# Side-chain changes in a nanobody designed against a DUF2922 protein

The target was a DUF2922 domain-containing protein from *Candidatus* Avacidaminococcus intestinavium; the sequence used may represent a single domain.

Target sequence: MSKVLELVFKDAKGKTKSFNINDPRDTVTKAEAETAMKSIITANVFNTTNGDLTDISEARVRTTVVEPLA

The binder was a nanobody of 124 residues.

Starting design: DVQLVESGGGLVQPGGSLRLSCAYSGSGIRLLLMDWYRQAPGKERELVAGIHKNKYTGADSTNYADSVKGRFTISRDSAKNTVYLQMNSLKPEDTAVYYCNALLESSSGESLYWGQGTQVTVSS

The two are predicted to dock like this:
């Protein structure tokens, strides 16, 4: 089983950009994820066709389970 | 295979200094943003300091939590793929596990990574 947080941002025109978060201990809280997203927005490190990332859209968890066949 | 490895933690007396390192590795890796967080027992991780490259000027920009301004300095050595946190004038309240948190660009795209943490204990 693996878990990946996905962070979804909006740019100035309302389009989205997302990244995965990899946390080896799987302990990141919603508040911690939002703090990291705000840091990313403030740092403004991306070039997008619609300008800067401006807002948090959502934080979500993707879980993947691989089961062997019986 | 992206990895972050923190090091440099330990036990130090109040008023002492430590330098933490966060080494990042991976194929074609480039650092966009590095933040240091810390987590005291029973608390959530809190942002301590950050460094990123300004996309327009290419110069590094740094920021700090109010509780560490003037005492901690974040820096990086891109040739060694390492970011440092120099911690001076340490206080018992700085005791925590320190985590690096990196936004990294690789040949596969961008992702945000957390390290495993390094313990810093400030005690007489």
């Amino acid at each position: 089983m693996s878990k990946v947080l996905e962070l979804v941002f909006k740019d100035a025109k309302g389009k989205t950009k997302s990244f995965n978060i990899n946390d080896p201990r799987d302990t990141v809280t919603k508040a911690e994820a939002e703090t990291a997203m705000k840091s990313i927005i403030t740092a403004n490190v991306f070039n997008t066709t619609n300008g800067d990332l401006t807002d948090i859209s959502e934080a979500r968890v993707r879980t993947t389970v691989v089961e062997p066949l019986a | 295979d992206v990895q972050l490895v923190e090091s440099g933690g330990g036990l130090v007396q109040p008023g002492g200094s430590l330098r933490l390192s966060c080494a990042y590795s991976g194929s074609g890796i480039r650092l966009l943003l590095m933040d240091w967080y810390r987590q005291a027992p029973g608390k959530e991780r809190e942002l301590v300091a950050g460094i990123h490259k300004n996309k327009y000027t290419g110069a590094d920009s740094t920021n700090y939590a109010d509780s560490v301004k003037g005492r901690f300095t974040i820096s990086r050595d891109s040739a060694k793929n390492t970011v440092y946190l120099q911690m001076n004038s340490l206080k018992p309240e700085d005791t925590a596990v320190y985590y690096c948190n990196a936004l990294l660009e690789s040949s596969s795209g961008e992702s945000l990574y957390w390290g495993q943490g390094t313990q810093v204990t400030v005690s007489s």

Both chains are numbered sequentially, without an antibody numbering scheme. All structures and binding outcomes described here were computed rather than measured.

The site on the target comprised a strand (F19 to N22), a helical face (E32 to A43) and a loop region including N44 to N47 and D52. In the starting model, the binder's CDR3 lay along the strand, its CDR1 and framework met the helix, and its CDR2 reached the loop. Each trial altered the working design, meaning the best binder found up to that point.

## 1. L33Y and Y56F

L33, in CDR1, rested against I40 and A43 of the target helix, while Y56, in CDR2, only grazed target N44 and D52. Under L33Y and Y56F, the interface was predicted to weaken, and both changes were discarded. No reliable pose emerged, so the idea that tyrosine crowded the helix remains conjecture.

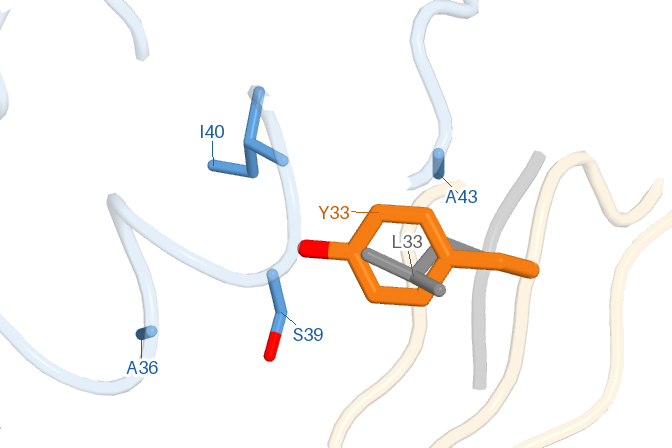
L33Y beside target A36, S39, I40 and A43, with the old side chain in gray, the new one in orange and target residues in blue. These views use one predicted model apiece and draw its polar contacts as dashes; a bond that most other predictions lack is treated as absent in the text.

## 2. L103I and L112T

In CDR3, L103 lay against target F19, I40 and F46, and L112 touched target I21 while hydrogen-bonding to N20 and N22, backbone to backbone. The computed call for L103I with L112T was a loss. The complex could not be modelled with confidence. Both replacements branch close to the backbone, which may have suited these nonpolar surfaces less well than leucine.

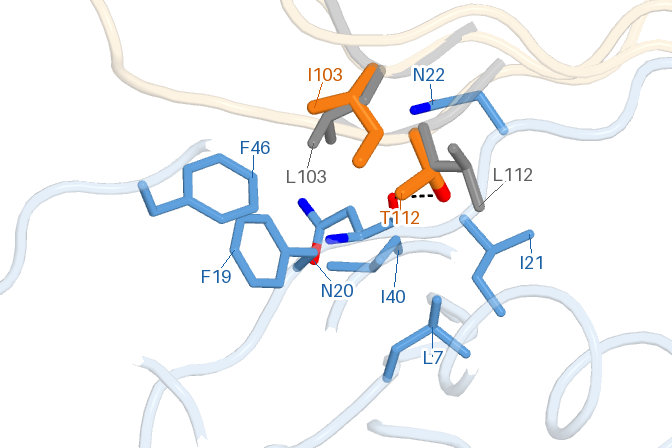
L103I and L112T with target F19, N20, I21, N22, I40 and F46.

## 3. L33T and N101Y

L33T shortened the side chain on target I40 and A43, and N101Y enlarged a CDR3 residue that scarcely reached target A36. This binder was predicted to bind more weakly than the working design. Its pose was too uncertain to show which change was responsible.

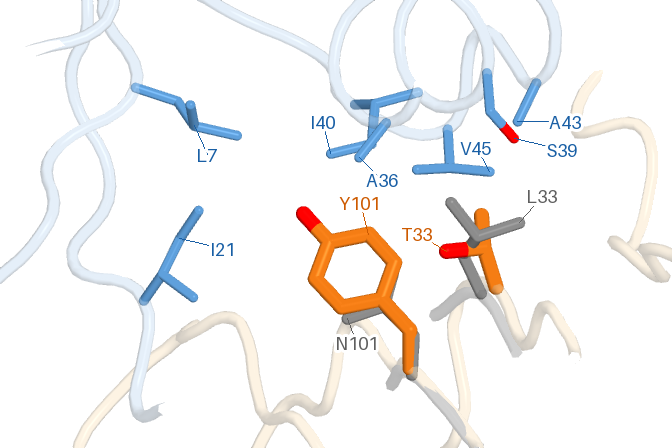
L33T and N101Y near target A36, S39, I40 and A43.

## 4. E105T and E110Y

In CDR3, E105 had no lasting target contact, whereas E110 formed a salt bridge with target K17 and lay against F19 and F46. The predicted effect of E105T with E110Y was favorable, and this became the working design.

The binder shifted on the target. Y110 gave up the salt bridge, packed against target I21 and F46, and formed a backbone hydrogen bond with N22. Binder S108 also bonded to target N22 and binder L112 moved onto A36, while binder L32 lost its packing on target V45 and F46. An aromatic ring plausibly suited the nonpolar patch better than a carboxylate. T105 made no steady contact, although an indirect contribution could not be excluded.

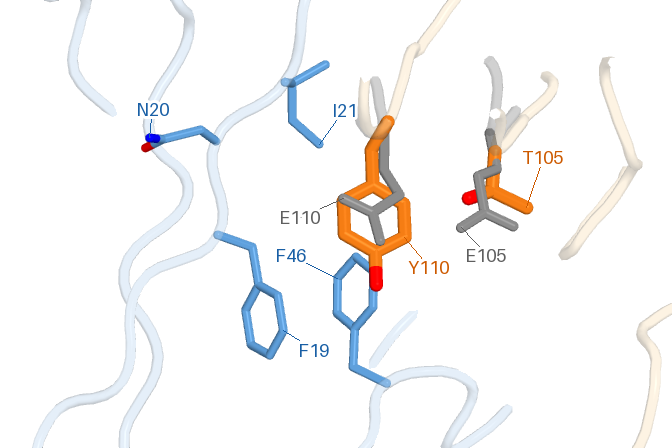
E110Y and E105T with target F19, N20, I21 and F46, the old binder superimposed on the new pose.

## 5. K53N and L112F

K53, in CDR2, brushed target V45, and L112 now sat on target A36. With K53N and L112F, the modelled interface became much weaker. N53 remained marginal, while F112 reached target L5 and I21 as well as A36. Binder W114 lost contact with target T35, suggesting that the larger ring may have displaced its neighbors.

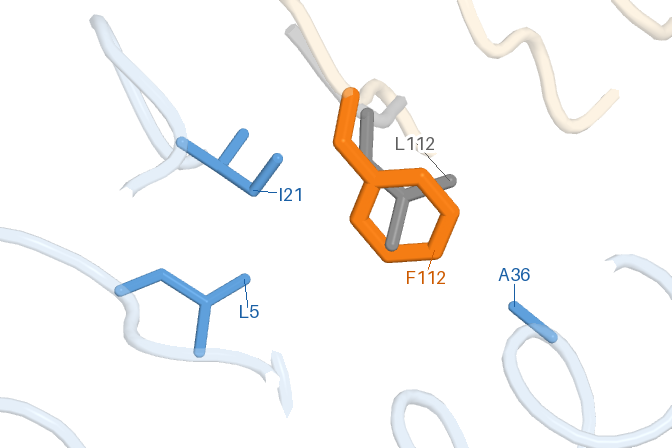
L112F with target L5, I21 and A36.

## 6. N101T, S111A and Y113S

N101 was barely in reach of target A36, S111 skimmed target I21 and N22, and Y113 lay against target P24 and R25. The prediction for N101T, S111A and Y113S together was a loss. Neither T101 nor S113 held a steady contact, and A111 only grazed target I21. Removing the ring that covered the target's proline and arginine was a likely cost, though it was not tested alone.

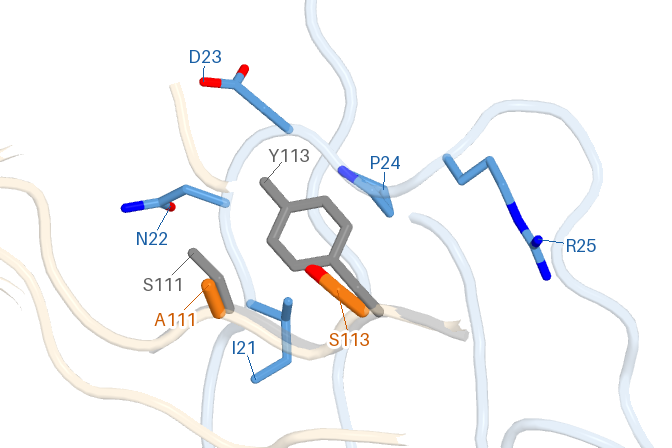
Y113S and S111A along target residues I21 to R25.

## 7. K55V and Y56N

K55, in CDR2, hydrogen-bonded to target N44 and the backbone of F46, and formed a salt bridge with D52; Y56 was peripheral. The variant carrying K55V and Y56N was expected to bind more weakly. V55 touched only target V45, and N56 made no steady contact. Valine has neither the charge nor the hydrogen-bond donors that this polar loop appeared to need.

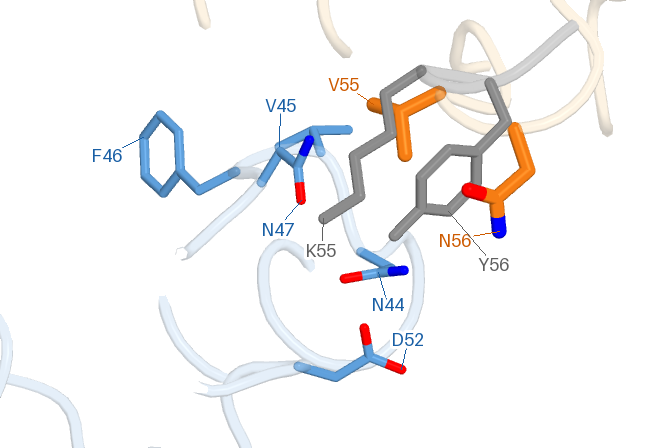
K55V and Y56N with target N44 to N47 and D52.

## 8. Y110Q and S111G

Y110 covered target I21 and F46 and bonded to the N22 backbone, while S111 made only glancing contact with the same strand. The computed effect of Y110Q with S111G was strongly detrimental. Q110 retained only target F46, and binder S108 also lost its bond to N22. Losing the ring and adding a flexible glycine probably loosened CDR3 from the strand.

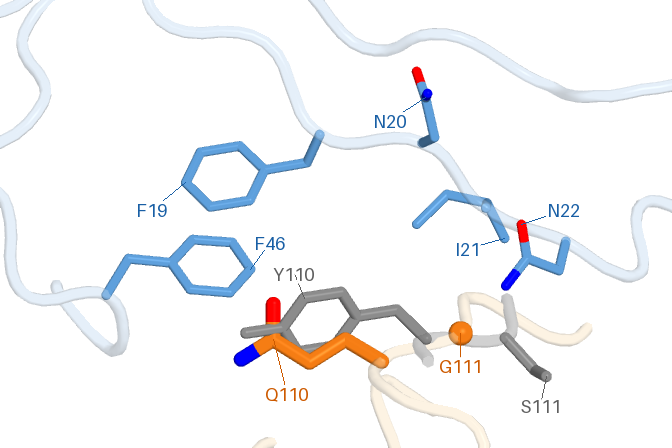
Y110Q and S111G with target F19 to N22 and F46.

## 9. K55F and S108H

K55F replaced the lysine bound to target N44, F46 and D52, and S108H altered a CDR3 residue whose backbone bonded to target N22. Under these changes, the interface was predicted to weaken markedly. H108 kept the backbone bond, but F55 merely rested on target N47. The lysine's lost polar contacts were therefore the likelier cause.

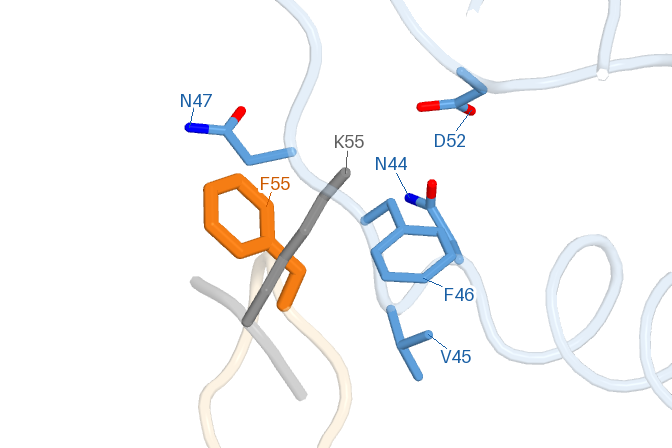
K55F with target N44 to N47 and D52.

## 10. G28S, G109E and S111Y

G28, in CDR1, had no stable target contact; G109 lightly touched target N22, and S111 both I21 and N22. The computed call for G28S, G109E and S111Y was a gain, and all three entered the working design.

Y111 packed against target N22 and D23, E109 against N22, and binder L112 regained target I21, although binder S108 lost its hydrogen bond. S28 stayed clear of the target. Fuller coverage of the strand's end may explain the result, since tyrosine offers a broad face that tolerates polar neighbors.

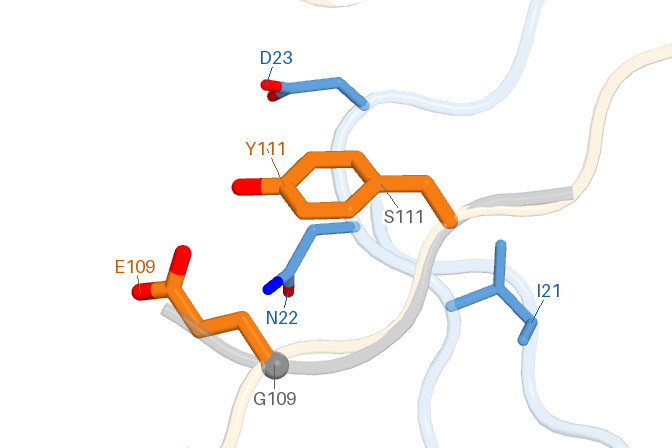
S111Y and G109E with target I21, N22 and D23.

## 11. N101L and E109G

N101 still barely met target A36, and the newly introduced E109 leaned on target N22. The binder with N101L and the reversion E109G was predicted to bind more strongly, and it became the working design.

L101 packed on target A36, a small nonpolar residue that probably favored leucine over an amide. G109 made little contact, but binder S108 recovered its bond to target N22, and binder W114 bonded to the backbone of target E32. Binder L33 moved from target S39 and I40 to V45. Either change could have contributed.

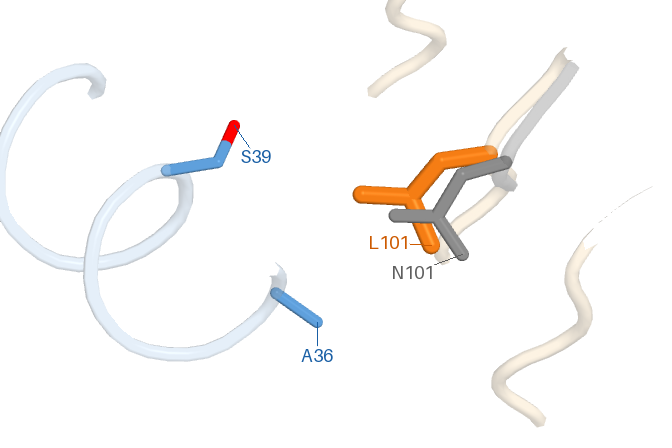
N101L with target A36 and S39.

## 12. K55L and L103A

K55 still held target N44, F46 and D52, and L103 lay on target I40 and F46. The predicted effect of K55L with L103A was severely detrimental. L55 touched target V45 and N47 without polar bonds, and A103 had no lasting contact. Two separate anchors had apparently been removed at once.

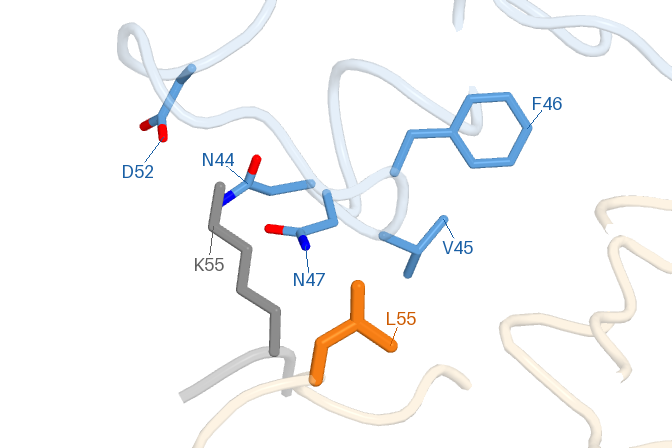
K55L with target N44 to N47 and D52.

## 13. L32I, K55R and L103Y

L32, in CDR1, only brushed target V45, K55 bound the target loop, and L103 covered target I40 and F46. With L32I, K55R and L103Y, the computed interface became far weaker. Yet R55 kept the salt bridge and hydrogen bonds, I32 packed on target V45 and F46, and Y103 added I21. Binder L33 lost target V45, but otherwise the contacts did not explain the result.

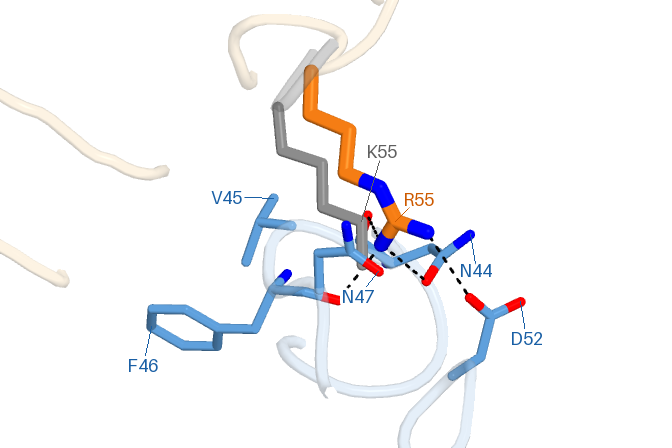
K55R with target N44 to N47 and D52.

## 14. L101Y and Y111M

L101 sat on target A36, and Y111 on target N22. The prediction for L101Y with Y111M was a large loss. Y101 added a hydrogen bond to the target A36 backbone, but M111 hardly touched the strand. Binder L112 left target I21, and binder Y113 and W114 lost their bonds to target D23 and E32. Extra bulk at the helix, the missing ring at 111, or both may have unseated this segment.

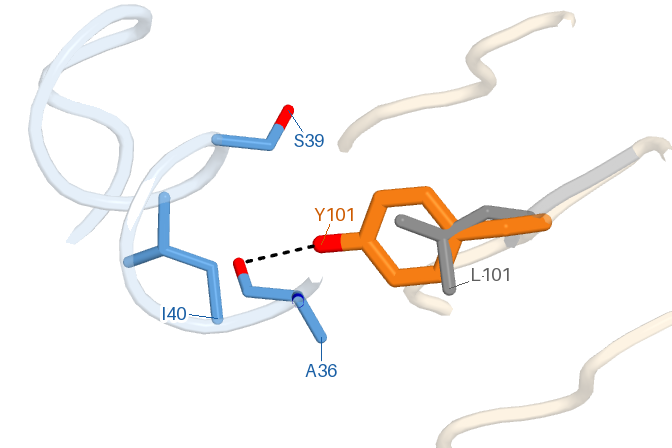
L101Y with target A36, S39 and I40.

## 15. L33F, D35L and Y111K

In CDR1, L33 touched target V45 and D35 hydrogen-bonded to target S39; Y111 lay on target N22. The binder carrying L33F, D35L and Y111K was expected to bind much more weakly. No dependable pose was obtained. Leucine could not have preserved the side-chain bond to target S39, but the cause remained uncertain.

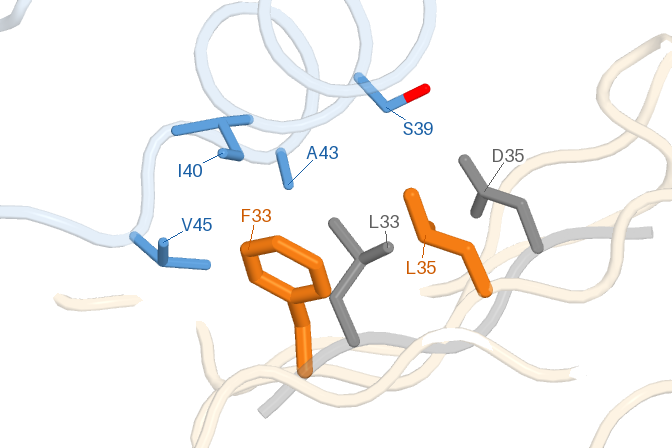
L33F and D35L with target S39, I40, A43 and V45.

## 16. L33R and Y113F

L33 packed on target V45, while Y113 bonded to the target D23 backbone and lay against R25. The modelled effect of L33R with Y113F was sharply detrimental. R33 touched target A43 instead, and F113 only grazed D23. Placing a charge beside a nonpolar surface and removing the tyrosine hydroxyl were both plausible costs.

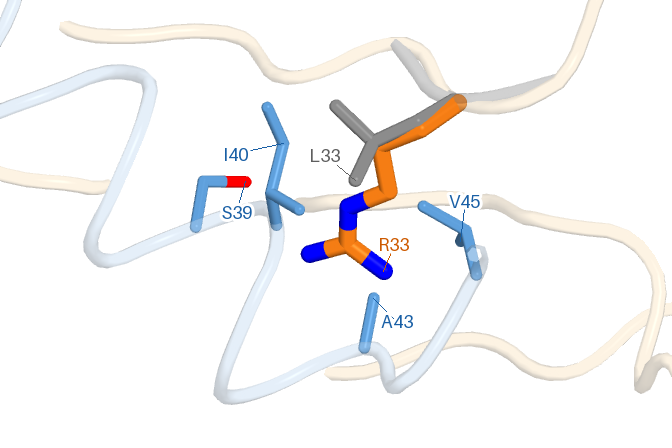
L33R with target S39, I40, A43 and V45.

## 17. L103P and Y110W

L103 rested on target I40 and F46, and Y110 on F46, with its backbone bonded to target N22. Under L103P and Y110W, the interface was predicted to become much weaker.

The pose shifted. P103 touched target F19, I40 and F46, while W110 spread across a surface including K17, F19, F46 and L53 and moved its backbone bond to target N20. Binder H52 and K55 lost hydrogen bonds to target A43 and N44. The large indole or the rigid proline may have repositioned CDR3 at the expense of CDR2.

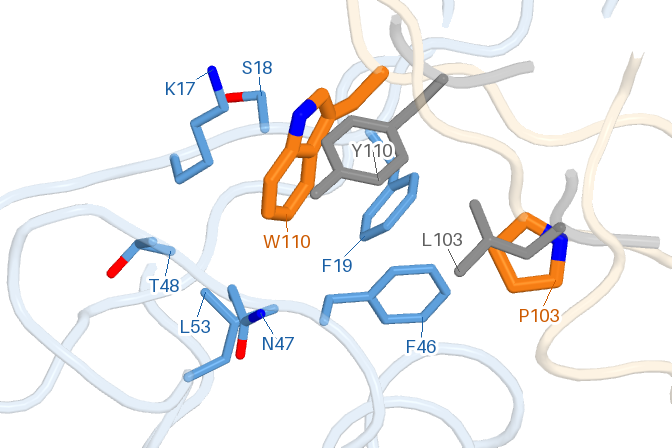
L103P and Y110W with target K17, F19, F46 and L53, the old binder superimposed on the new pose.

## The best design and the target's preferences

The best design came from trial 11 and carried G28S, N101L, E105T, E110Y and S111Y. Its interface was modelled with confidence, and it was predicted to bind far better than the starting nanobody.

Final design: DVQLVESGGGLVQPGGSLRLSCAYSGSSIRLLLMDWYRQAPGKERELVAGIHKNKYTGADSTNYADSVKGRFTISRDSAKNTVYLQMNSLKPEDTAVYYCLALLTSSSGYYLYWGQGTQVTVSS

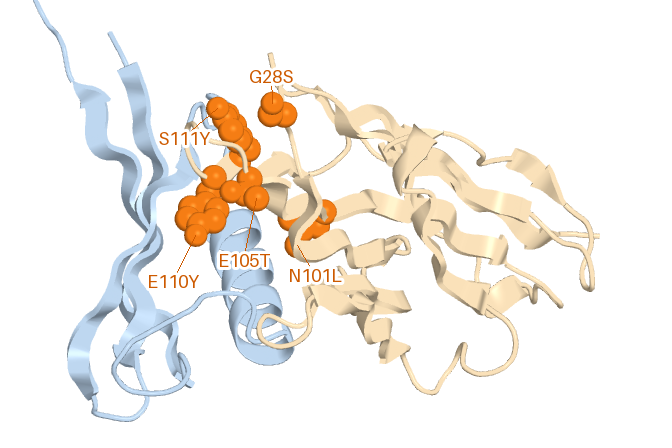
The final complex, with the target in pale blue, the binder in pale orange and side chains that differ from the start as orange spheres.

Because changes were always made in groups, preferences at single positions remain inferences. Along the target strand and the turn after it, the predictions favored tyrosines at binder positions 110, 111 and 113, supported by backbone hydrogen bonds to target N22. On the nonpolar surface formed by target I21, A36, I40, V45 and F46, they favored leucines at binder positions 33, 101, 103 and 112. At the target loop, they favored binder K55, whose long, charged side chain reached N44, the F46 backbone and D52. Binder D35, Y37, H52 and W114 completed the contacts with the helix.

The predictions argued against uncharged residues at binder position 55, against aromatic or shortened replacements for the leucines, and against removing the CDR3 tyrosines. Larger side chains often touched more of the target while predicted binding fell, so added contact appeared useful only where it left the main anchors in place.